# Fitting an antibody to the lysine-bearing strand of a DapH/DapD/GlmU-related protein

A lysine stands between two isoleucines on a strand of this target, a DapH/DapD/GlmU-related protein from Bacteroidaceae. It offers the antibody Fv designed against it both a positive charge and a long hydrocarbon stem. All structures and outcomes here are computed, with each change judged from a predicted interface and none measured.

Target: MDRRDCKKADRQHRNSAPVMIGDDCFIGAGTIILKGVTIGCRTIVGTDSVITKSLPADCIAGGNPCKVIKIRRPLNGC

Starting design: VH: EVQLVESGGGLVQPGGSLRLSCAASGFTISDYGMHWVRQAPGKGLEWVAYINPDTNLTSYADSVKGRFTISADTSKNTAYLQMNSLRAEDTAVYYCARVPSEESTDMAYWGQGTLVTVSS VL: DIQMTQSPSSLSASVGDRVTITCRASQSILIEVAWYQQKPGKAPKLLIYSDDLLASGVPSRFSGSRSGTDFTLTISSLQPEDFATYYCQQEDALLLRFTFGQGTKVEIK

In silico complex, binder last:
Amino acid sequence: MDRRDCKKADRQHRNSAPVMIGDDCFIGAGTIILKGVTIGCRTIVGTDSVITKSLPADCIAGGNPCKVIKIRRPLNGC
Amino acid sequence: EVQLVESGGGLVQPGGSLRLSCAASGFTISDYGMHWVRQAPGKGLEWVAYINPDTNLTSYADSVKGRFTISADTSKNTAYLQMNSLRAEDTAVYYCARVPSEESTDMAYWGQGTLVTVSS
Amino acid sequence: DIQMTQSPSSLSASVGDRVTITCRASQSILIEVAWYQQKPGKAPKLLIYSDDLLASGVPSRFSGSRSGTDFTLTISSLQPEDFATYYCQQEDALLLRFTFGQGTKVEIK
Repeated sequence: MDRRDCKKADRQHRNSAPVMIGDDCFIGAGTIILKGVTIGCRTIVGTDSVITKSLPADCIAGGNPCKVIKIRRPLNGC
Repeated sequence: EVQLVESGGGLVQPGGSLRLSCAASGFTISDYGMHWVRQAPGKGLEWVAYINPDTNLTSYADSVKGRFTISADTSKNTAYLQMNSLRAEDTAVYYCARVPSEESTDMAYWGQGTLVTVSS
Repeated sequence: DIQMTQSPSSLSASVGDRVTITCRASQSILIEVAWYQQKPGKAPKLLIYSDDLLASGVPSRFSGSRSGTDFTLTISSLQPEDFATYYCQQEDALLLRFTFGQGTKVEIK
């Protein structure tokens, strides 16, 4: 009973793929972010984008699938 | 090397249509953003349209929105500008241009231009 | 829509002069500016991108700078081959707008 609850919680944790969003990002309305995606700091994503792969810091991205449109002048890493 | 060759320009009456082509060589067109830019005789540059074939993003200058359509055919490695409801003020040399890298928007490579004349 | 106001519309200068051309954007958020040179009968040539980065093969006498919404192209010592028309262009990758300024014709005295 209790061992099954631990195994169930562990399985859900192992199978989850959280979305990670860095500081100072701007994500346009209607954007969909798939599981396991990381978005670097200070990145800006246009409206109605579908983010299927992780994005670097300091860029402008958009579209479906979402791609980097332009690398901004980087300030700092995350 | 990287080359862009525009074609399809010519004389057309007001209200008519033309399709311009931008044949690309030395790169795969789906990897890069592409622009159309026009220049009326004796006038400055005017940005017309942008496409990123990989992201399905397009945009247009207000002066052409609803009348012009930018597209790309990756199987032919060619970008297009479909121009409908043409007006006298659309008379210009039309250039296509490519961005320098997959992650940029400035216009590093330019074609020779093709002349479109809209006149009765 | 963002407007790029370029000035002056034309100028005359002598070989060796320092030349400055200015563009002002109507809005400042997230735009960068590119600069182009165009000679008669030719396609434009990229000089500067991202406000101040020199494009490949462009002489170091060309430089760009930014102060707020004011963008400047400078030619430190004008050469005979620099007779041309110069354009600024906004690069707004978020709104996908790429408007040119009106141009500046540089004439040799």

Numbering runs sequentially along each chain. The lysine is target K70, and it starts out in salt bridges with light E32 and E91. Heavy CDR-H3 hydrogen-bonds to the backbone of its neighbors, I69 and I71, while CDR-H2 lies against the target's G62–K67 stretch. Each trial modifies the working design, the best so far, and is compared with it.

## The glycine turn and the strand beside it

Trial 1, heavy L57→V / light S50→E, ranks lower. In the starting design, heavy L57 rests on target G62, G63 and I69, and light S50 makes a backbone hydrogen bond with target R73. Valine has less reach, and glutamate adds charge near light D52, but the variant has no reliable pose to show whether either matters.

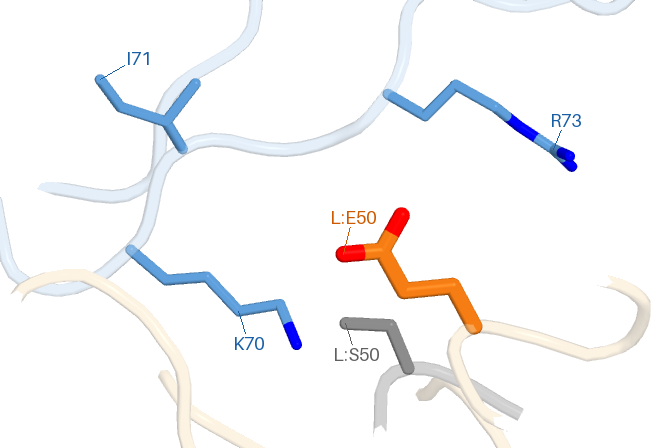
Light S50→E beside target K70, I71 and R73, with the old side chain gray, the new one orange and the target's residues blue. The close-ups each come from a single predicted structure, whose polar contacts are dashed; a bond that most other predictions lack is treated as absent in the text.

Heavy L57→Q / S104→N, in trial 2, is predicted to diminish binding sharply. Glutamine puts a polar amide where leucine covered a nonpolar patch, and asparagine enlarges the residue that bonds to target I69's backbone. Either could be costly, and the model cannot place the antibody with confidence.

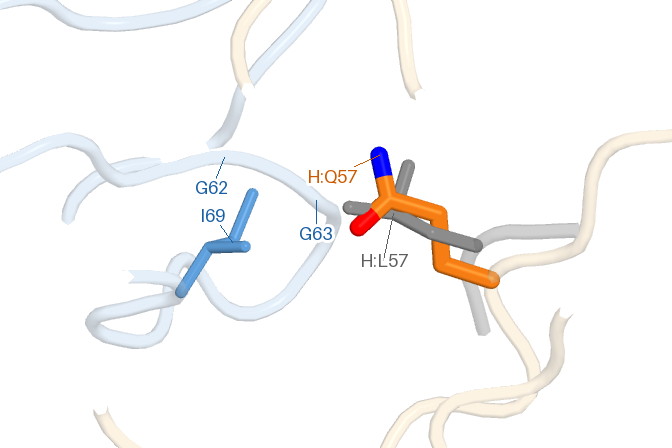
Heavy L57→Q near target G62, G63 and I69.

Trial 3 combines heavy L57→Y / T105→S with light L30→F and ranks far lower. Rings replace the leucines that lay against the glycine turn and target I44, while heavy T105 had only grazed the target. Crowding is plausible, though the pose is too uncertain to confirm it.

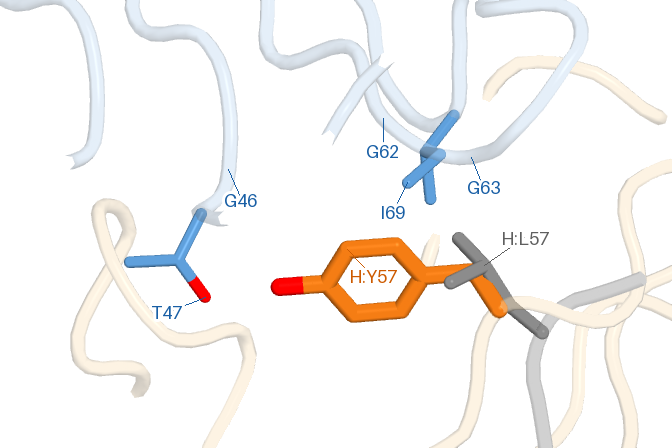
Heavy L57→Y with target G46, T47, G62, G63 and I69.

With heavy S104→V / T105→S and light E91→P, trial 4 also falls far below the working design, again without a dependable pose. Proline cannot keep light E91's salt bridge to target K70 and may bend CDR-L3. Valine adds a branch close to the backbone pairing with target I69.

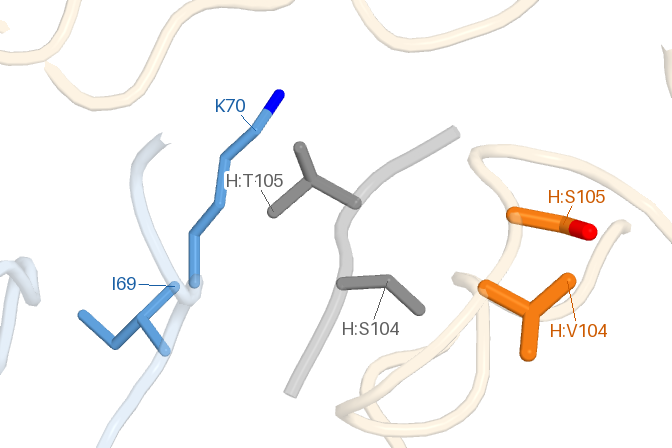
Heavy S104→V / T105→S, overlaid on the earlier design's pose, beside target I69 and K70.

Trial 5, heavy D54→R / T55→V with light L30→A, is predicted to boost binding greatly. Heavy R54 gives up the salt bridge to target K67, lying along that lysine and hydrogen-bonding to V68's backbone instead. Heavy V55 keeps the backbone bond to target N64 and adds contact with G62, where a methyl may suit better than threonine's hydroxyl.

Light A30 withdraws from target I44, and light I29 takes its place while also making a backbone bond with R72. Heavy T105 settles against target K70. The credit cannot be divided, and all three substitutions enter the working design.

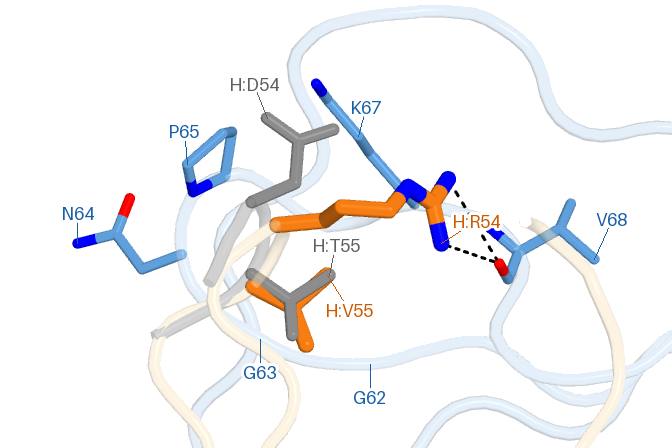
Heavy D54→R / T55→V along target G62, N64, K67 and V68.

## The nonpolar surface around target I69

Heavy T105→V with light I29→V / A93→T leaves the ranking about level in trial 6. Heavy V105 still leans on target K70 but loses its hydrogen bond to it. Light V29 touches target F26 and I44 without the R72 bond, and light T93 keeps I60 while trading K70 for I69. These exchanges may cancel out, and none is kept.

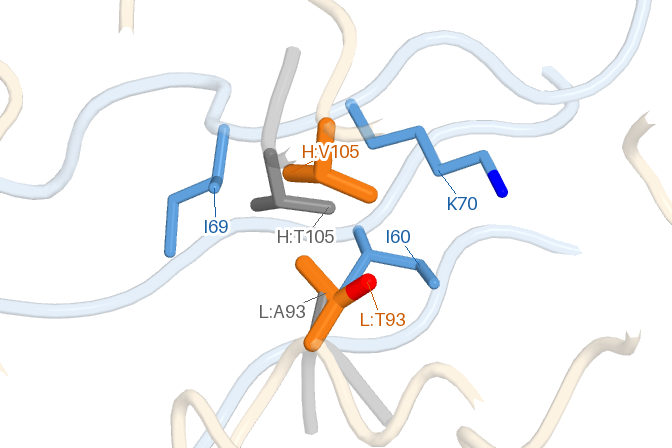
Light A93→T and heavy T105→V around target I60, I69 and K70.

Trial 7 makes a single substitution, heavy L57→I, and predicted binding is essentially unchanged. The side chain's contact moves from target G63 to I69. Isoleucine matches leucine in size and hydrophobicity, which may explain why it is tolerated. Leucine stays.

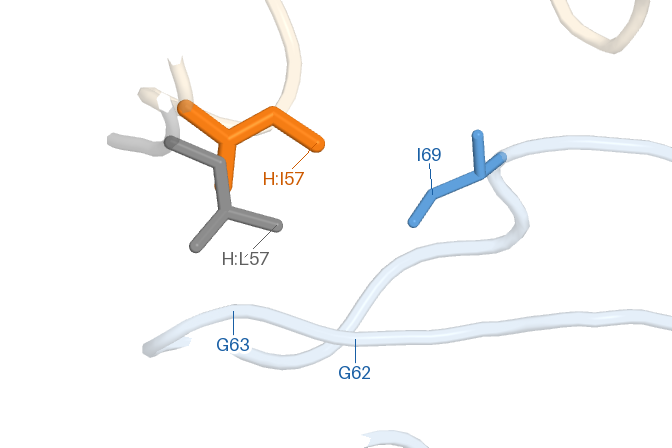
Heavy L57→I next to target G62, G63 and I69.

In trial 8, heavy V55→T / E103→R ranks lower. Despite its reversed charge, heavy R103 holds the same contacts with target V68 and I71. Heavy T55 loses target G62 and the N64 backbone bond, and heavy S104's bond to I69 goes too. Weaker backbone pairing is a likely cause, although neither substitution is tested alone.

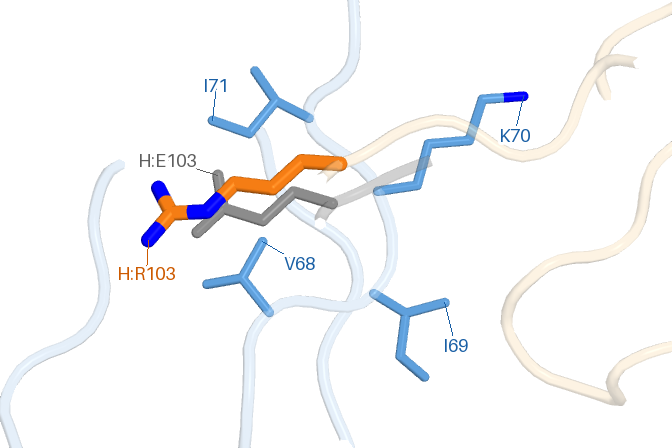
Heavy E103→R beside target V68, I69, K70 and I71.

Light L96→Y, alone in trial 9, is predicted to boost binding. Leucine was only brushing target I69. Tyrosine lays its ring against target G46, G62 and I69, and hydrogen-bonds to S49 and the backbone of G46 and T47. Glycines leave the main chain exposed, which probably suits a flat ring with a polar tip. Nearby, heavy D106 gains a salt bridge to target K70 as heavy T105 loses its hydrogen bond there. The tyrosine is carried forward.

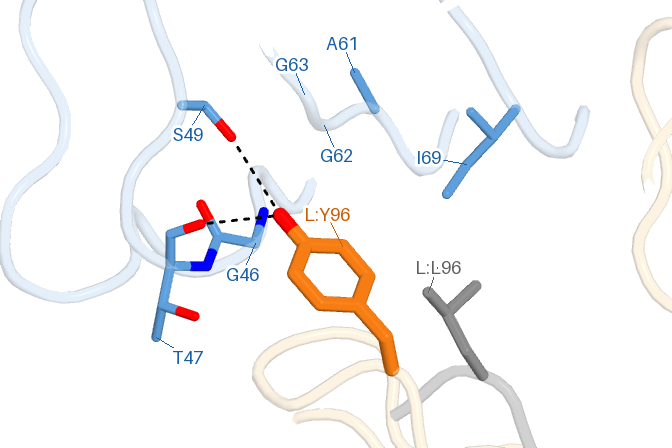
Light L96→Y among target G46, T47, S49, G62 and I69.

Trial 10 brings heavy S104→A / T105→I, and the design ranks higher. Alanine retains the bond to target I69, which needs only main-chain atoms. Isoleucine covers target I69 as well as K70, and light S50 gains a hydrogen bond to that lysine. With heavy 105's hydroxyl no longer bonding to K70, a larger nonpolar group plausibly makes better use of the space. Both substitutions join the working design.

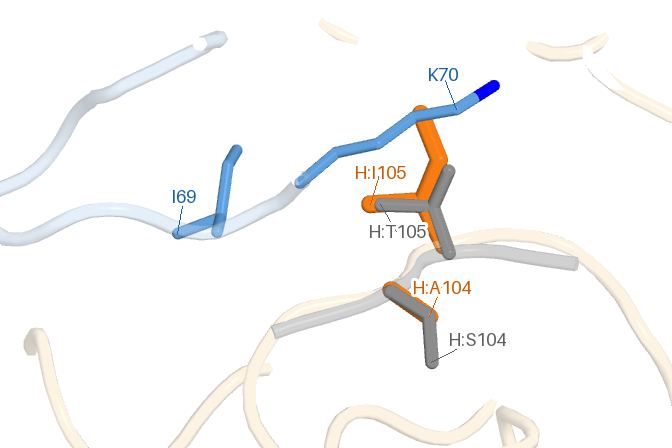
Heavy S104→A / T105→I against target I69 and K70.

## The flanking loops

Trial 11, heavy N56→I / I105→L with light L94→F, is predicted to diminish binding greatly. Light F94 keeps its hold on target F26, I44 and T47 and adds G28, while heavy L105 touches the same residues as isoleucine did. However, heavy I56 cannot make asparagine's hydrogen bond to target N64's backbone, and heavy D106's salt bridge to K70 disappears. These polar losses may outweigh the extra packing.

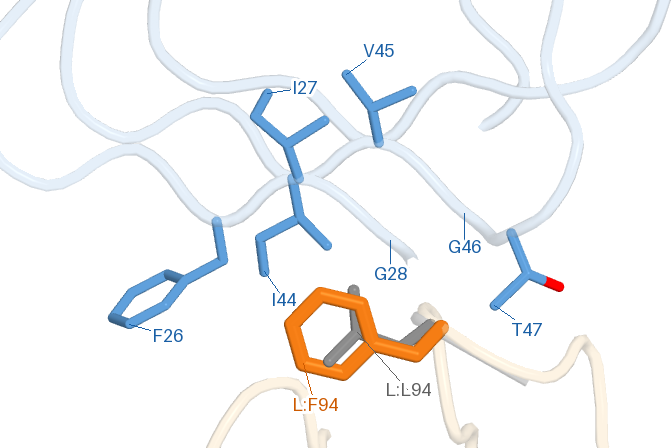
Light L94→F near target F26, G28, I44 and T47.

A steep drop in rank follows heavy Y50→R / V55→M in trial 12, and no trustworthy pose emerges. Heavy V55 had been nestled among target G62, G63, K67 and I69, where methionine may be too long. Heavy Y50 made little contact, but arginine brings positive charge toward an already basic site.

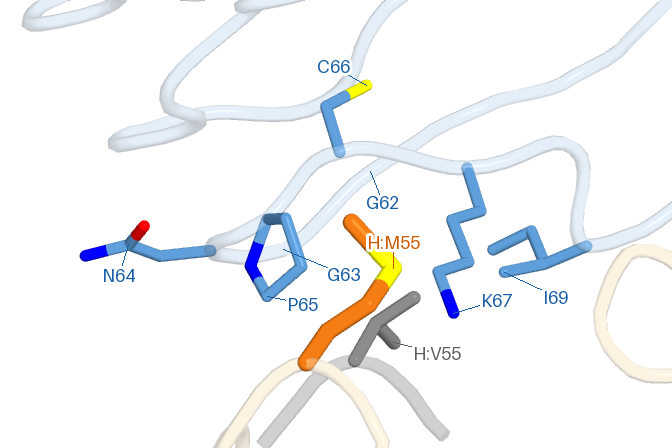
Heavy V55→M, superimposed on the earlier design's pose, with target G62, G63, N64, K67 and I69.

## Around target K70 and I69

For trial 13, heavy Y50→F with light I29→L / E32→W, the ranking is lower. Heavy F50 loses a marginal contact, and light L29 meets target F26 as isoleucine did. The clearest change is at light 32, where salt bridges to target K70 and R72 give way to packing on I60 and R72. The ring seemingly fails to repay the lost charge pairing.

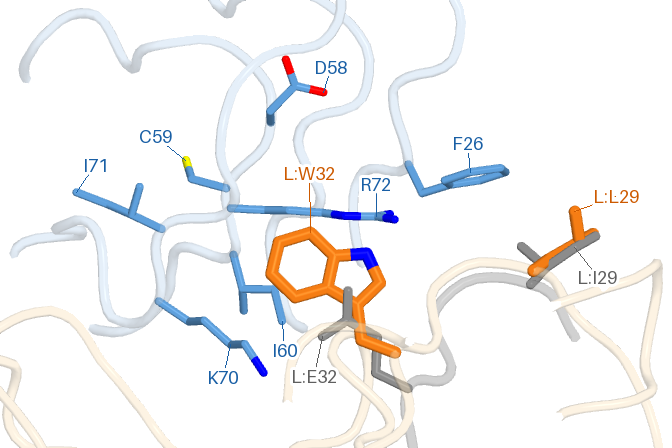
Light E32→W / I29→L with target F26, I60, K70 and R72.

Trial 14 isolates heavy D106→A, which is predicted to diminish binding. Aspartate formed a salt bridge with target K70, whereas alanine makes no lasting contact. This acid appears to contribute even though light E32 and E91 also reach the lysine.

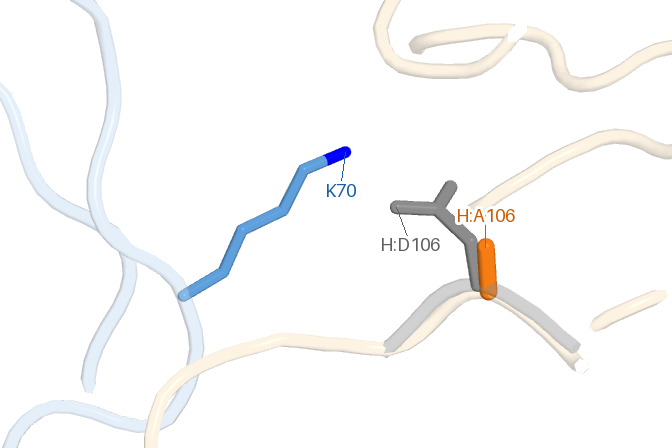
Heavy D106→A near target K70.

Heavy E102→T / I105→T with light Y96→L ranks lower in trial 15. Heavy 102 is peripheral either way. Heavy T105 recovers its hydrogen bond to target K70 but lets go of I69, and light L96 forfeits the tyrosine's network around target G46, T47 and S49. Heavy V55 also slips off the glycine turn. The result agrees with trials 9 and 10, which this one largely undoes.

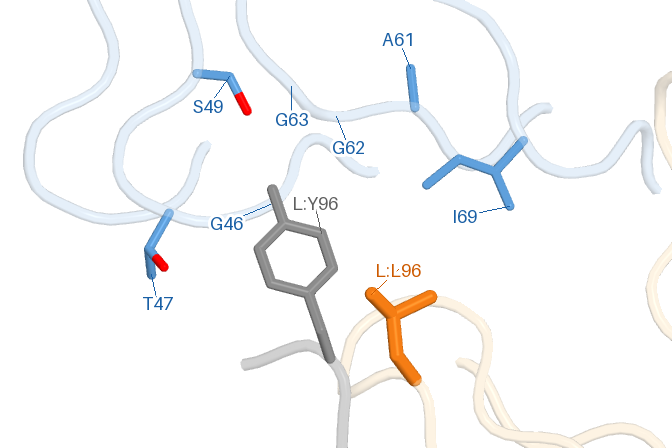
Light Y96→L among target G46, T47, S49, G62 and I69.

In trial 16, light E32→R is predicted to diminish binding severely. A positive side chain replaces the glutamate that paired with target K70 and R72. Repulsion is the natural inference, though the variant has no confident placement in which to see it.

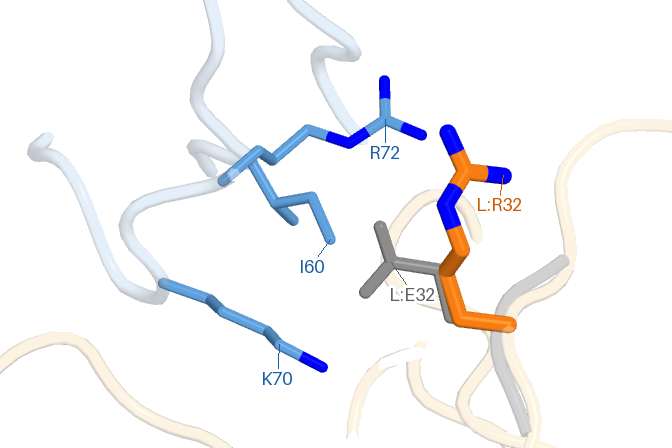
Light E32→R, laid onto the earlier design's pose, beside target I60, K70 and R72.

## The whole interface

The best design comes from trial 10. It carries heavy D54→R / T55→V / S104→A / T105→I and light L30→A / L96→Y, ranks far above the start, and has a confidently predicted interface.

Final design: VH: EVQLVESGGGLVQPGGSLRLSCAASGFTISDYGMHWVRQAPGKGLEWVAYINPRVNLTSYADSVKGRFTISADTSKNTAYLQMNSLRAEDTAVYYCARVPSEEAIDMAYWGQGTLVTVSS VL: DIQMTQSPSSLSASVGDRVTITCRASQSIAIEVAWYQQKPGKAPKLLIYSDDLLASGVPSRFSGSRSGTDFTLTISSLQPEDFATYYCQQEDALLYRFTFGQGTKVEIK

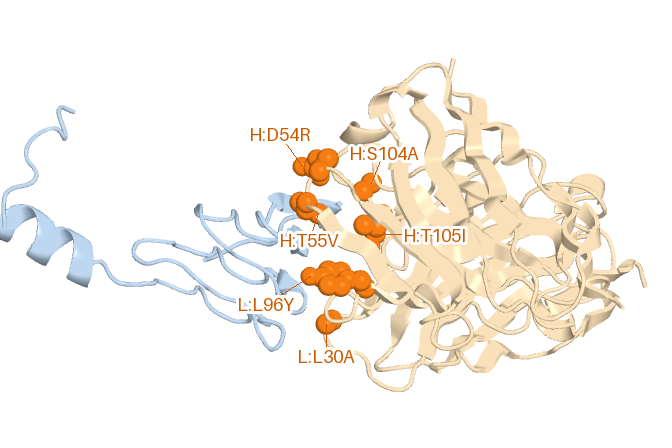
The final complex, with the target pale blue, the binder pale orange and side chains that differ from the start as orange spheres.

The predictions favor acids facing the target's basic stretch: light E32, light E91 and heavy D106 at K70, with light E32 also reaching R72 and light D52 meeting R73. Single substitutions support light 32 and heavy 106 most directly. Not every lysine needs an acid, since the design does well with heavy R54 near target K67.

They also favor a close fit around target I69 and the glycines. That means tyrosine at light 96, compact valine at heavy 55, isoleucine at heavy 105 and a small residue at heavy 104. Leucine or isoleucine serves at heavy 57, and aliphatic light-chain residues cover target F26, I44 and I60. Hydrogen bonds to the target's backbone tie these patches together, from heavy 54–56 to N64 and V68, heavy 103–104 to I69 and I71, and light 94 and 96 to G46 and T47.

Above all, the predictions argue against positive charge at light 32 and against stripping acids from around target K70. With less certainty, because those substitutions came in groups, they discourage bulky or polar replacements at heavy 55 and 57 and the loss of heavy N56's amide.